The target is a DUF3622 domain-containing protein from Gilvimarinus.

Target sequence: MATGKKFDYRVSESNGNWSAEITRRASARNTVTTKAQDGFASEAEAVQWAENELKTIIENVRARQDAKR

Starting antibody Fv, numbered sequentially along each chain: VH: EVQLVESGGGLVQPGGSLRLSCAASGFTISIGSMNWVRQAPGKGLEWVGEIKLSGGGDTTHYAESVKGRFTISRDDSKNSLYLQMNSLKTEDTAVYYCARLHPFFLTPDGKIRNDPPWGQGTTVTVSS VL: DIVMTQTPLSLSVTPGQPASISCKSSQSLVDDGGNTYLNWVLQKPGQSPQRLIYEVSNRDSGVPDRFSGSGSGTDFTLKISRVEAEDVGVYYCMQYFDLYTFGQGTKLEIK

A model of the two together, with the target as the first chain:
């Protein structure tokens, strides 16, 4: 029910290639990947990308909530 | 080029086993979820199972018709998906596809893509 | 388990005429944010399935605008405003709200 707790990220590695994905929880068994990127040389770069994307998403949700008032 | 290629199908007797492979190229198979879908001759599409990476490792789900007999696994180093089929029955006869069933994401530049087309499928025939 | 029921199961259409396919789910496909988890998939003769429409009404890249999807909650419709010969095949609705379920398919033929 909490829209703001709905978004998360995860990172993964395969053969030196780091990937990041942004997720949205639609239901108990349904987590949707809404954005992803691969080709990061390091975990730190993948995490940095993901955290920046999450910040943007959270700010957009707040802006929409404020506009509805 | 983004593609999925299934292989490993063949003729097997009831009670036998077979392992299918799905090689992905042009995208990272561990992002999001991957699925097996099958189509019996002259019939519709039937979901078989999914694998996805969650916070604590891979999570799998299966259709009731195959639960306990089929196992999905993934080899990230080969960018490949597998379906191990045990205790095969004649009703498992089908073309098997690997596919991504959730809509894929937009890239950061707003292009709608990265969902692979379905592969050509691999045929499994279970017959005595 | 979510059951997906398609009607009709078979359609025969004269080129240039409209077609309409109904898909009903046994429960709502809508999450608490208003997102609806329904796709339409086409399998042309001798080909692998391909996605046409995602999230009810969004056409995939390259899908002609004569295809449109609509609906809400449990009732969904795929419409083809003017059927062309290339549209033959079997159309499936698919839910992905809780695991995955396909409808039975609707075979579209040219008369």
């Amino acid at each position: 029910m909490a829209t703001g707790k709905k978004f998360d990220y995860r990172v993964s590695e395969s053969n030196g290639n780091w990937s990041a994905e942004i997720t949205r929880r639609a239901s108990a068994r349904n987590t949707v990947t809404t954005k992803a990127q691969d080709g990061f040389a390091s975990e730190a770069e993948a995490v940095q990308w993901a955290e920046n994307e999450l910040k943007t998403i959270i700010e957009n949700v707040r802006a929409r909530q404020d506009a509805k008032r | 080029e983004v593609q999925l290629v299934e292989s490993g199908g063949g003729l097997v007797q009831p009670g036998g086993s077979l392992r299918l492979s799905c090689a992905a190229s042009g995208f990272t198979i561990s992002i999001g979820s991957m699925n097996w879908v099958r189509q019996a001759p002259g019939k519709g599409l039937e979901w078989v199972g999914e694998i996805k990476l969650s916070g604590g490792g891979d999570t799998t789900h299966y259709a009731e018709s195959v639960k306990g007999r089929f196992t999905i696994s993934r080899d990230d180093s080969k960018n490949s998906l597998y379906l191990q089929m045990n205790s095969l029955k004649t009703e498992d006869t089908a073309v098997y596809y690997c596919a991504r069933l959730h809509p894929f994401f937009l890239t950061p530049d707003g292009k709608i893509r990265n969902d692979p087309p379905w592969g050509q499928g691999t045929t499994v025939t279970v017959s005595s | 388990d979510i059951v997906m029921t398609q009607t009709p199961l078979s359609l025969s259409v004269t080129p240039g005429q409209p077609a309409s396919i109904s898909c009903k789910s046994s429960q709502s496909l809508v999450d608490d944010g208003g997102n609806t988890y329904l796709n339409w998939v086409l399998q042309k003769p001798g080909q692998s399935p391909q996605r046409l429409i995602y999230e009810v009404s969004n056409r995939d890249s390259g899908v002609p605008d004569r295809f449109s999807g609509s609906g809400s909650g449990t009732d969904f419709t795929l419409k083809i405003s003017r059927v062309e010969a290339e549209d033959v095949g079997v159309y499936y609705c698919m839910q992905y709200f809780d695991l995955y379920t396909f409808g039975q398919g609707t075979k579209l033929e040219i008369k």

All structures and effects on binding described here are computed, not measured.

## Trial 1: heavy F104I/light F97Y

Heavy F104, in CDR-H3, has no lasting target contact. Light F97, in CDR-L3, rests against target S27 and hydrogen-bonds through its backbone to S27 and N30.

Predicted affinity rises, and both edits are carried forward. Heavy I104 packs against target T33, while light Y97 keeps the old contacts. Elsewhere, light N35 meets target R24, and heavy S77 loses its backbone hydrogen bond to target N15. The smaller, branched isoleucine may fit the target strand better, but neither edit is tested alone.

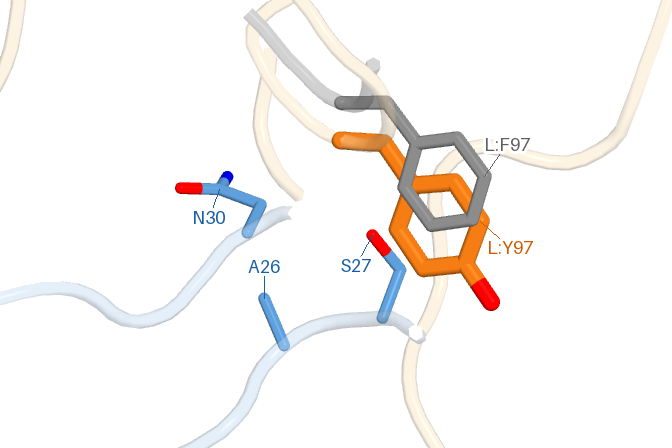
Light F97Y near target A26, S27 and N30, with the old side chain gray, the new one orange and target residues blue. These views use one predicted model apiece and draw its polar contacts as dashes; only those that persist from model to model count as bonds in the text.

## Trial 2: heavy T28K/light Y37Q

Heavy T28, in CDR-H1, grazes target N17, S19 and D38. Light Y37, in CDR-L1, hydrogen-bonds to target R24 and lies against A26 and V32.

Predicted affinity falls sharply relative to the best design so far. The variant cannot be placed reliably, so its contacts are unknown. Glutamine probably cannot replace the ring's nonpolar packing, though the added lysine may also contribute.

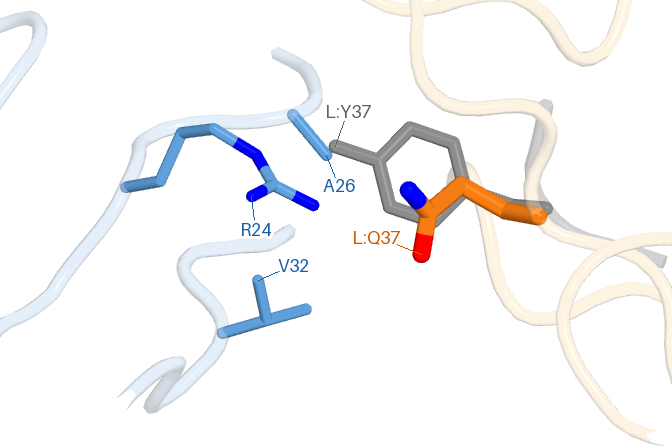
Light Y37Q overlaid on the earlier design's pose, with target R24, A26 and V32.

## Trial 3: heavy L106Q/light Y37M

Heavy L106, in CDR-H3, packs against target A36, while light Y37 engages target R24, A26 and V32.

The pair is predicted to destabilize the complex. Heavy Q106 only brushes target A36, and light M37 only brushes target R24. Light Y96 and Y97 lose backbone hydrogen bonds to target N30 and S27, respectively. Poorer packing at the edited sites likely outweighs gains such as a hydrogen bond from heavy K52 to target N30.

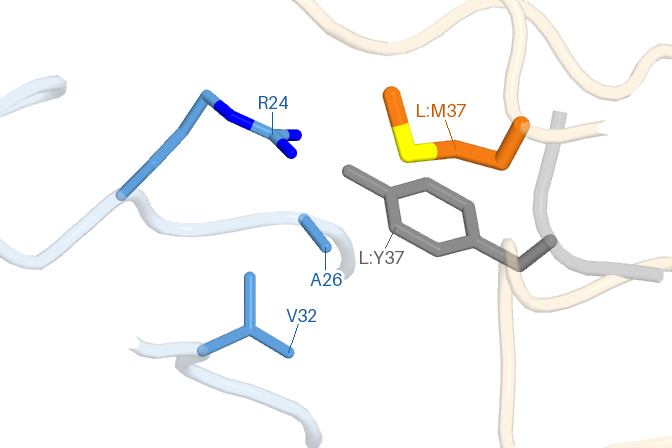
Light Y37M with target R24, A26 and V32.

## Trial 4: light D31H/D98Q

Light D31, in CDR-L1, forms salt bridges with target K6 and R24 and touches A26. Light D98, in CDR-L3, pairs with target R29.

Predicted affinity decreases greatly, and no dependable binding geometry emerges. Removing carboxylates that face basic target residues is a plausible cause, although the cost cannot be divided between the edits.

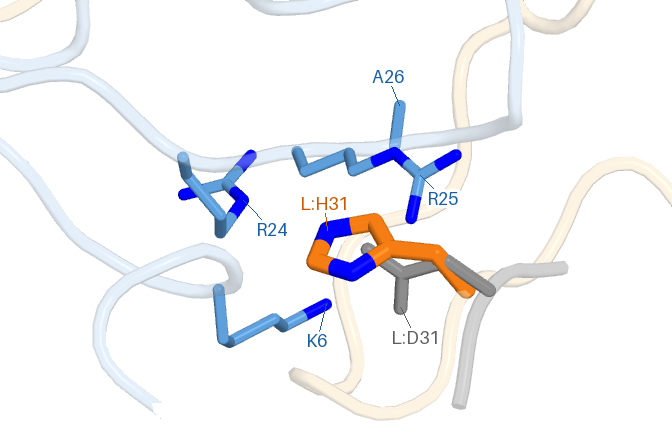
Light D31H overlaid on the earlier design's pose, with target K6, R24, R25 and A26.

## Trial 5: heavy G32E/light D31N

Heavy G32, in CDR-H1, hydrogen-bonds through its backbone to target E21. Light D31 pairs with target K6 and R24.

These edits are predicted to destabilize the complex strongly, and the variant's placement is uncertain. Asparagine keeps aspartate's shape without its charge, while glutamate adds bulk and negative charge beside the acidic target E21. Either could be responsible.

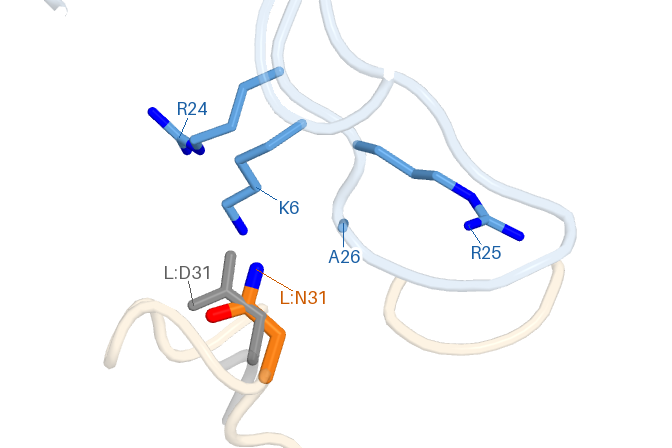
Light D31N overlaid on the earlier design's pose, with target K6, R24, R25 and A26.

## Trial 6: heavy P108E/light Y37I

Heavy P108, in CDR-H3, makes glancing contact with target Q37. Light Y37 hydrogen-bonds to target R24 and covers A26 and V32.

Predicted affinity falls. Heavy E108 finds no lasting partner, and light I37 only skims target A26 and N30. Light D32 loses its salt bridge to target K6, and light N35 leaves target R24. Isoleucine may be too short to fill the tyrosine's space, with loss of the rigid proline a possible further cost.

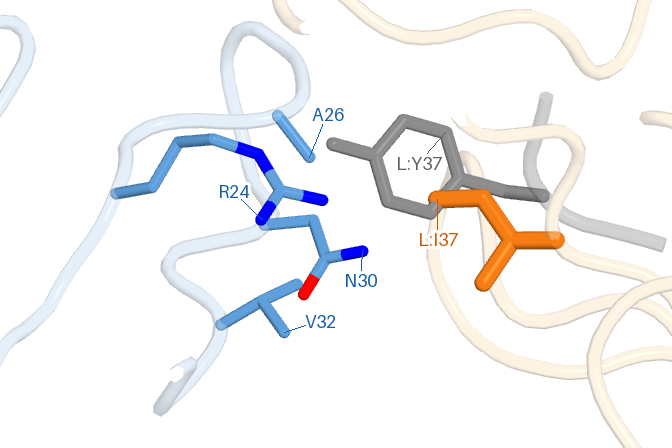
Light Y37I with target R24, A26, N30 and V32.

## Trial 7: light D32R

Light D32, in CDR-L1, forms a salt bridge with target K6, and this edit reverses its charge.

Predicted affinity is essentially unchanged, and the edit is not kept. Light R32 has no persistent target contact. The lost salt bridge seems to contribute little, perhaps because light D31 also pairs with target K6.

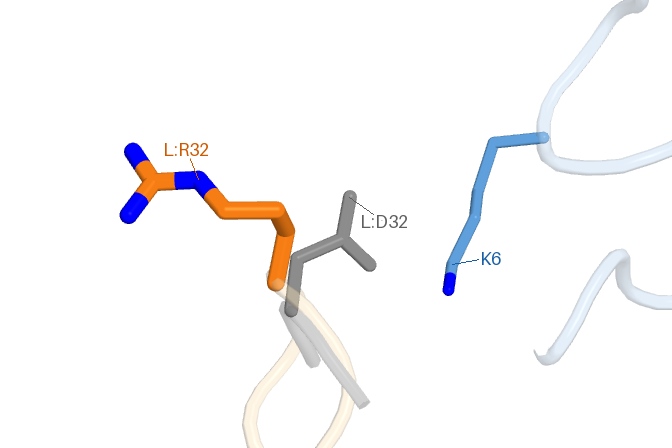
Light D32R with target K6.

## Trial 8: heavy I31Q/L53E

Heavy I31, in CDR-H1, sits against target S19, E21 and A36. Heavy L53, in CDR-H2, makes a backbone hydrogen bond to target R10.

Predicted affinity decreases steeply, with no trustworthy model of the new contacts. Both edits replace hydrophobic side chains with polar ones, which may pack less well on the target's strands and cost more to remove from water.

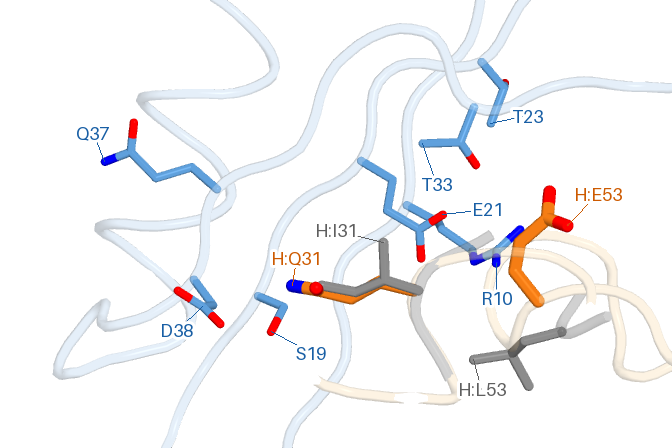
Heavy I31Q/L53E overlaid on the earlier design's pose, with target R10, S19, E21, T23, T33, Q37 and D38.

## Trial 9: heavy I31L/L106I

Each residue becomes its isomer. Heavy I31 contacts target S19, E21 and A36, and heavy L106 also meets target A36.

The swaps are predicted to destabilize the complex. Both new side chains keep the same partners, and heavy I104 adds packing against target T34, so the contacts do not explain the loss. Side-chain branching may matter at one or both sites.

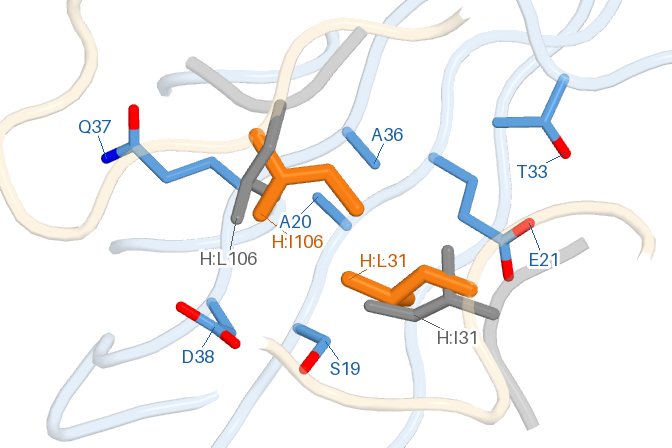
Heavy I31L/L106I with target S19, A20, E21, T33, A36, Q37 and D38.

## Trial 10: light Y37I

Light Y37, the partner of target R24, A26 and V32, is now edited alone.

Predicted affinity decreases. Light I37 makes only faint contact with target R24 and A26, losing the hydrogen bond and the packing against target V32. This edit is thus costly by itself. Together with the glutamine and methionine variants, it suggests that the site favors a broad ring with a polar tip.

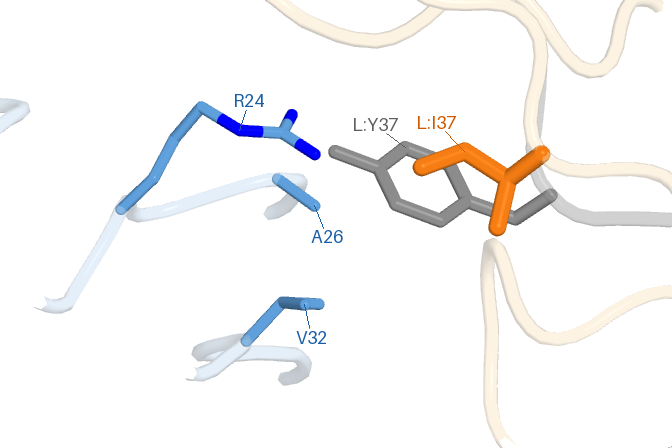
Light Y37I with target R24, A26 and V32.

## Trial 11: light Y100W

Light Y100, in CDR-L3, lies just within reach of target N30.

Predicted affinity holds about level, so tyrosine stays. Light W100 makes no sustained target contact. Heavy K52 gains a hydrogen bond to target N30 and heavy I104 meets target K35, while heavy L53 loses its bond to target R10. The position appears peripheral, and these distant changes may cancel.

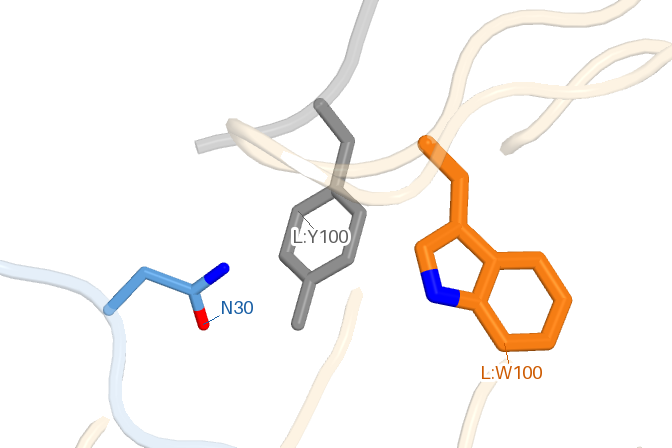
Light Y100W with target N30.

## Trial 12: heavy S30Y/light D31S

Heavy S30, in CDR-H1, lightly touches target R10, S12 and E21. Light D31 bridges to target K6 and R24 and rests on A26.

There is little change in predicted affinity, and neither edit is kept. The binder shifts, with heavy Y30 against target S14 and light S31 grazing target F7, R24 and R64. Light N35 loses its packing and light Y37 its hydrogen bond with target R24. Heavy G55 replaces heavy L53 in bonding to target R10, and heavy K52 and I104 gain contacts with target N30 and A36. The heavy-chain gains may offset the light-chain losses; in this setting, light D31 is replaceable.

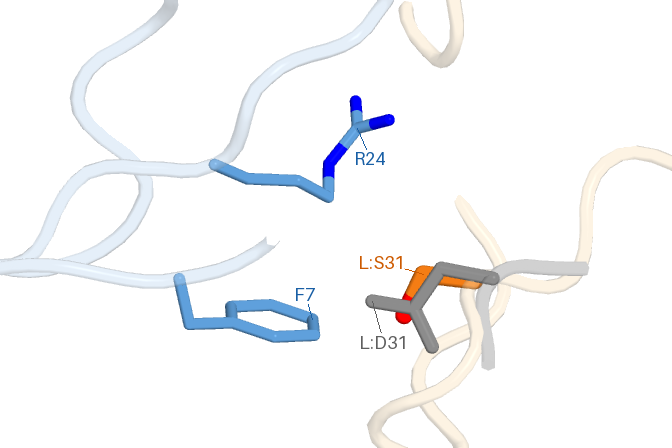
Light D31S with target F7 and R24, the old binder overlaid on the new pose.

## Trial 13: light D31R/D98S

Light D31 pairs with target K6 and R24, and light D98 with target R29.

Predicted affinity falls far below that of the best design so far. No reliable pose is found. Arginine would place positive charge beside basic target residues, while serine cannot form the salt bridge to target R29, so an electrostatic mismatch is likely.

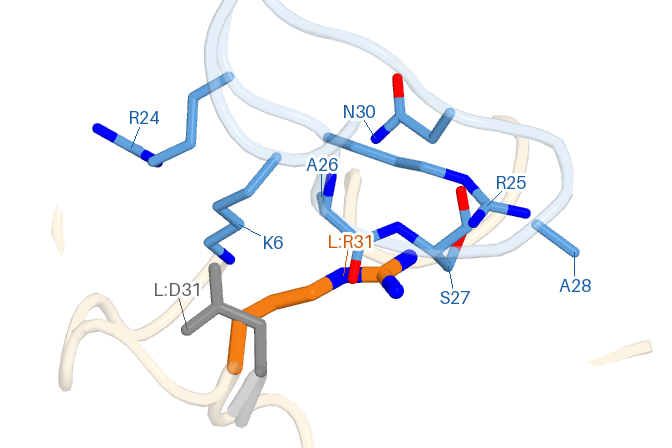
Light D31R overlaid on the earlier design's pose, with target K6, R24, R25, A26, S27, A28 and N30.

## Trial 14: light N35F

Light N35, in CDR-L1, leans against target R24.

The edit is predicted to stabilize the complex substantially and is carried forward. Light F35 keeps that contact and reaches target F7, while light Y37 adds packing against target R24. The ring probably supplies a broad nonpolar face that suits both the aromatic neighbor and the long arginine side chain.

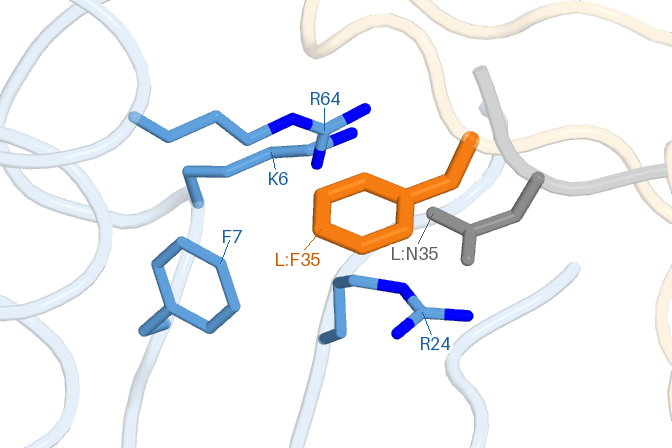
Light N35F with target K6, F7, R24 and R64.

## Trial 15: heavy P103G/light G33V

Heavy P103, in CDR-H3, brushes target T33. Light G33, in CDR-L1, has marginal contact with target K6 and R64.

Predicted affinity increases over the best design so far, and both edits are kept. Heavy G103 forms a backbone-to-backbone hydrogen bond with target T33, and light V33 packs against target K6. Heavy S30 and I31 gain contacts with target S12 and A20, and heavy K52 moves its hydrogen bond from the backbone of target R29 to that of T31. Heavy T28 loses its bond to target D38, and light D31 leaves target A26.

Glycine has the backbone NH and flexibility that proline lacks, which may let the loop align with the target strand. Valine may cover the lysine's aliphatic stem. Their separate contributions are unknown.

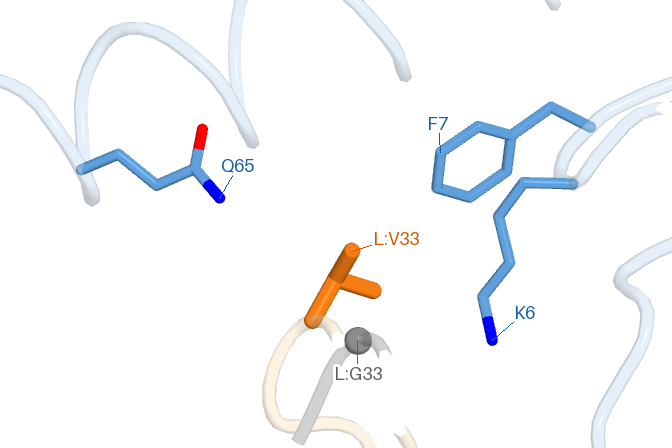
Light G33V with target K6, F7 and Q65.

## Overall best design

The top-ranked variant carries heavy P103G/F104I and light G33V/N35F/F97Y, with predicted affinity far above the start and a confidently modelled interface.

Its sequence: VH: EVQLVESGGGLVQPGGSLRLSCAASGFTISIGSMNWVRQAPGKGLEWVGEIKLSGGGDTTHYAESVKGRFTISRDDSKNSLYLQMNSLKTEDTAVYYCARLHGIFLTPDGKIRNDPPWGQGTTVTVSS VL: DIVMTQTPLSLSVTPGQPASISCKSSQSLVDDVGFTYLNWVLQKPGQSPQRLIYEVSNRDSGVPDRFSGSGSGTDFTLKISRVEAEDVGVYYCMQYYDLYTFGQGTKLEIK

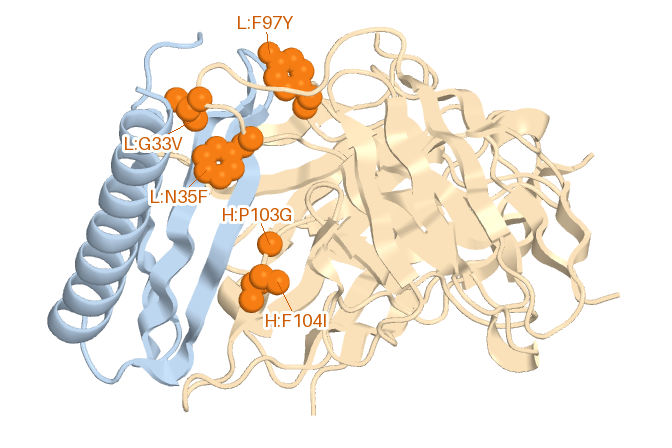
The whole final complex, with the target pale blue, the binder pale orange and side chains that differ from the start as orange spheres.

## What this target wants

The predictions favor aromatic side chains around target R24, the preference best supported by single edits. Light F35 contacts target F7, R24 and V61, while light Y37 hydrogen-bonds to target R24 and covers A26 and V32.

Acidic residues suit the surrounding positive charges: light D31 and D32 face target K6, light E55 faces target R24, and light D1 and D98 face target R29. Light D32 tolerates charge reversal, and light D31S is tolerated alongside heavy S30Y, but replacing light D31 and D98 together is strongly disfavored.

Along target T33 to Q37, the favored CDR-H3 binds largely through its backbone, at heavy G103, I104, L106 and P108, with packing from heavy H102, F105 and L106. Nearby, the predictions favor keeping hydrophobic heavy I31 and L53 and small heavy G32, although the heavy-chain evidence comes only from paired edits.

The predictions argue against giving up the light Y37 ring, stripping the light chain's acidic residues together, or making the hydrophobic heavy-chain contacts polar. Even swapping isomers at heavy I31 and L106 together carries a predicted cost.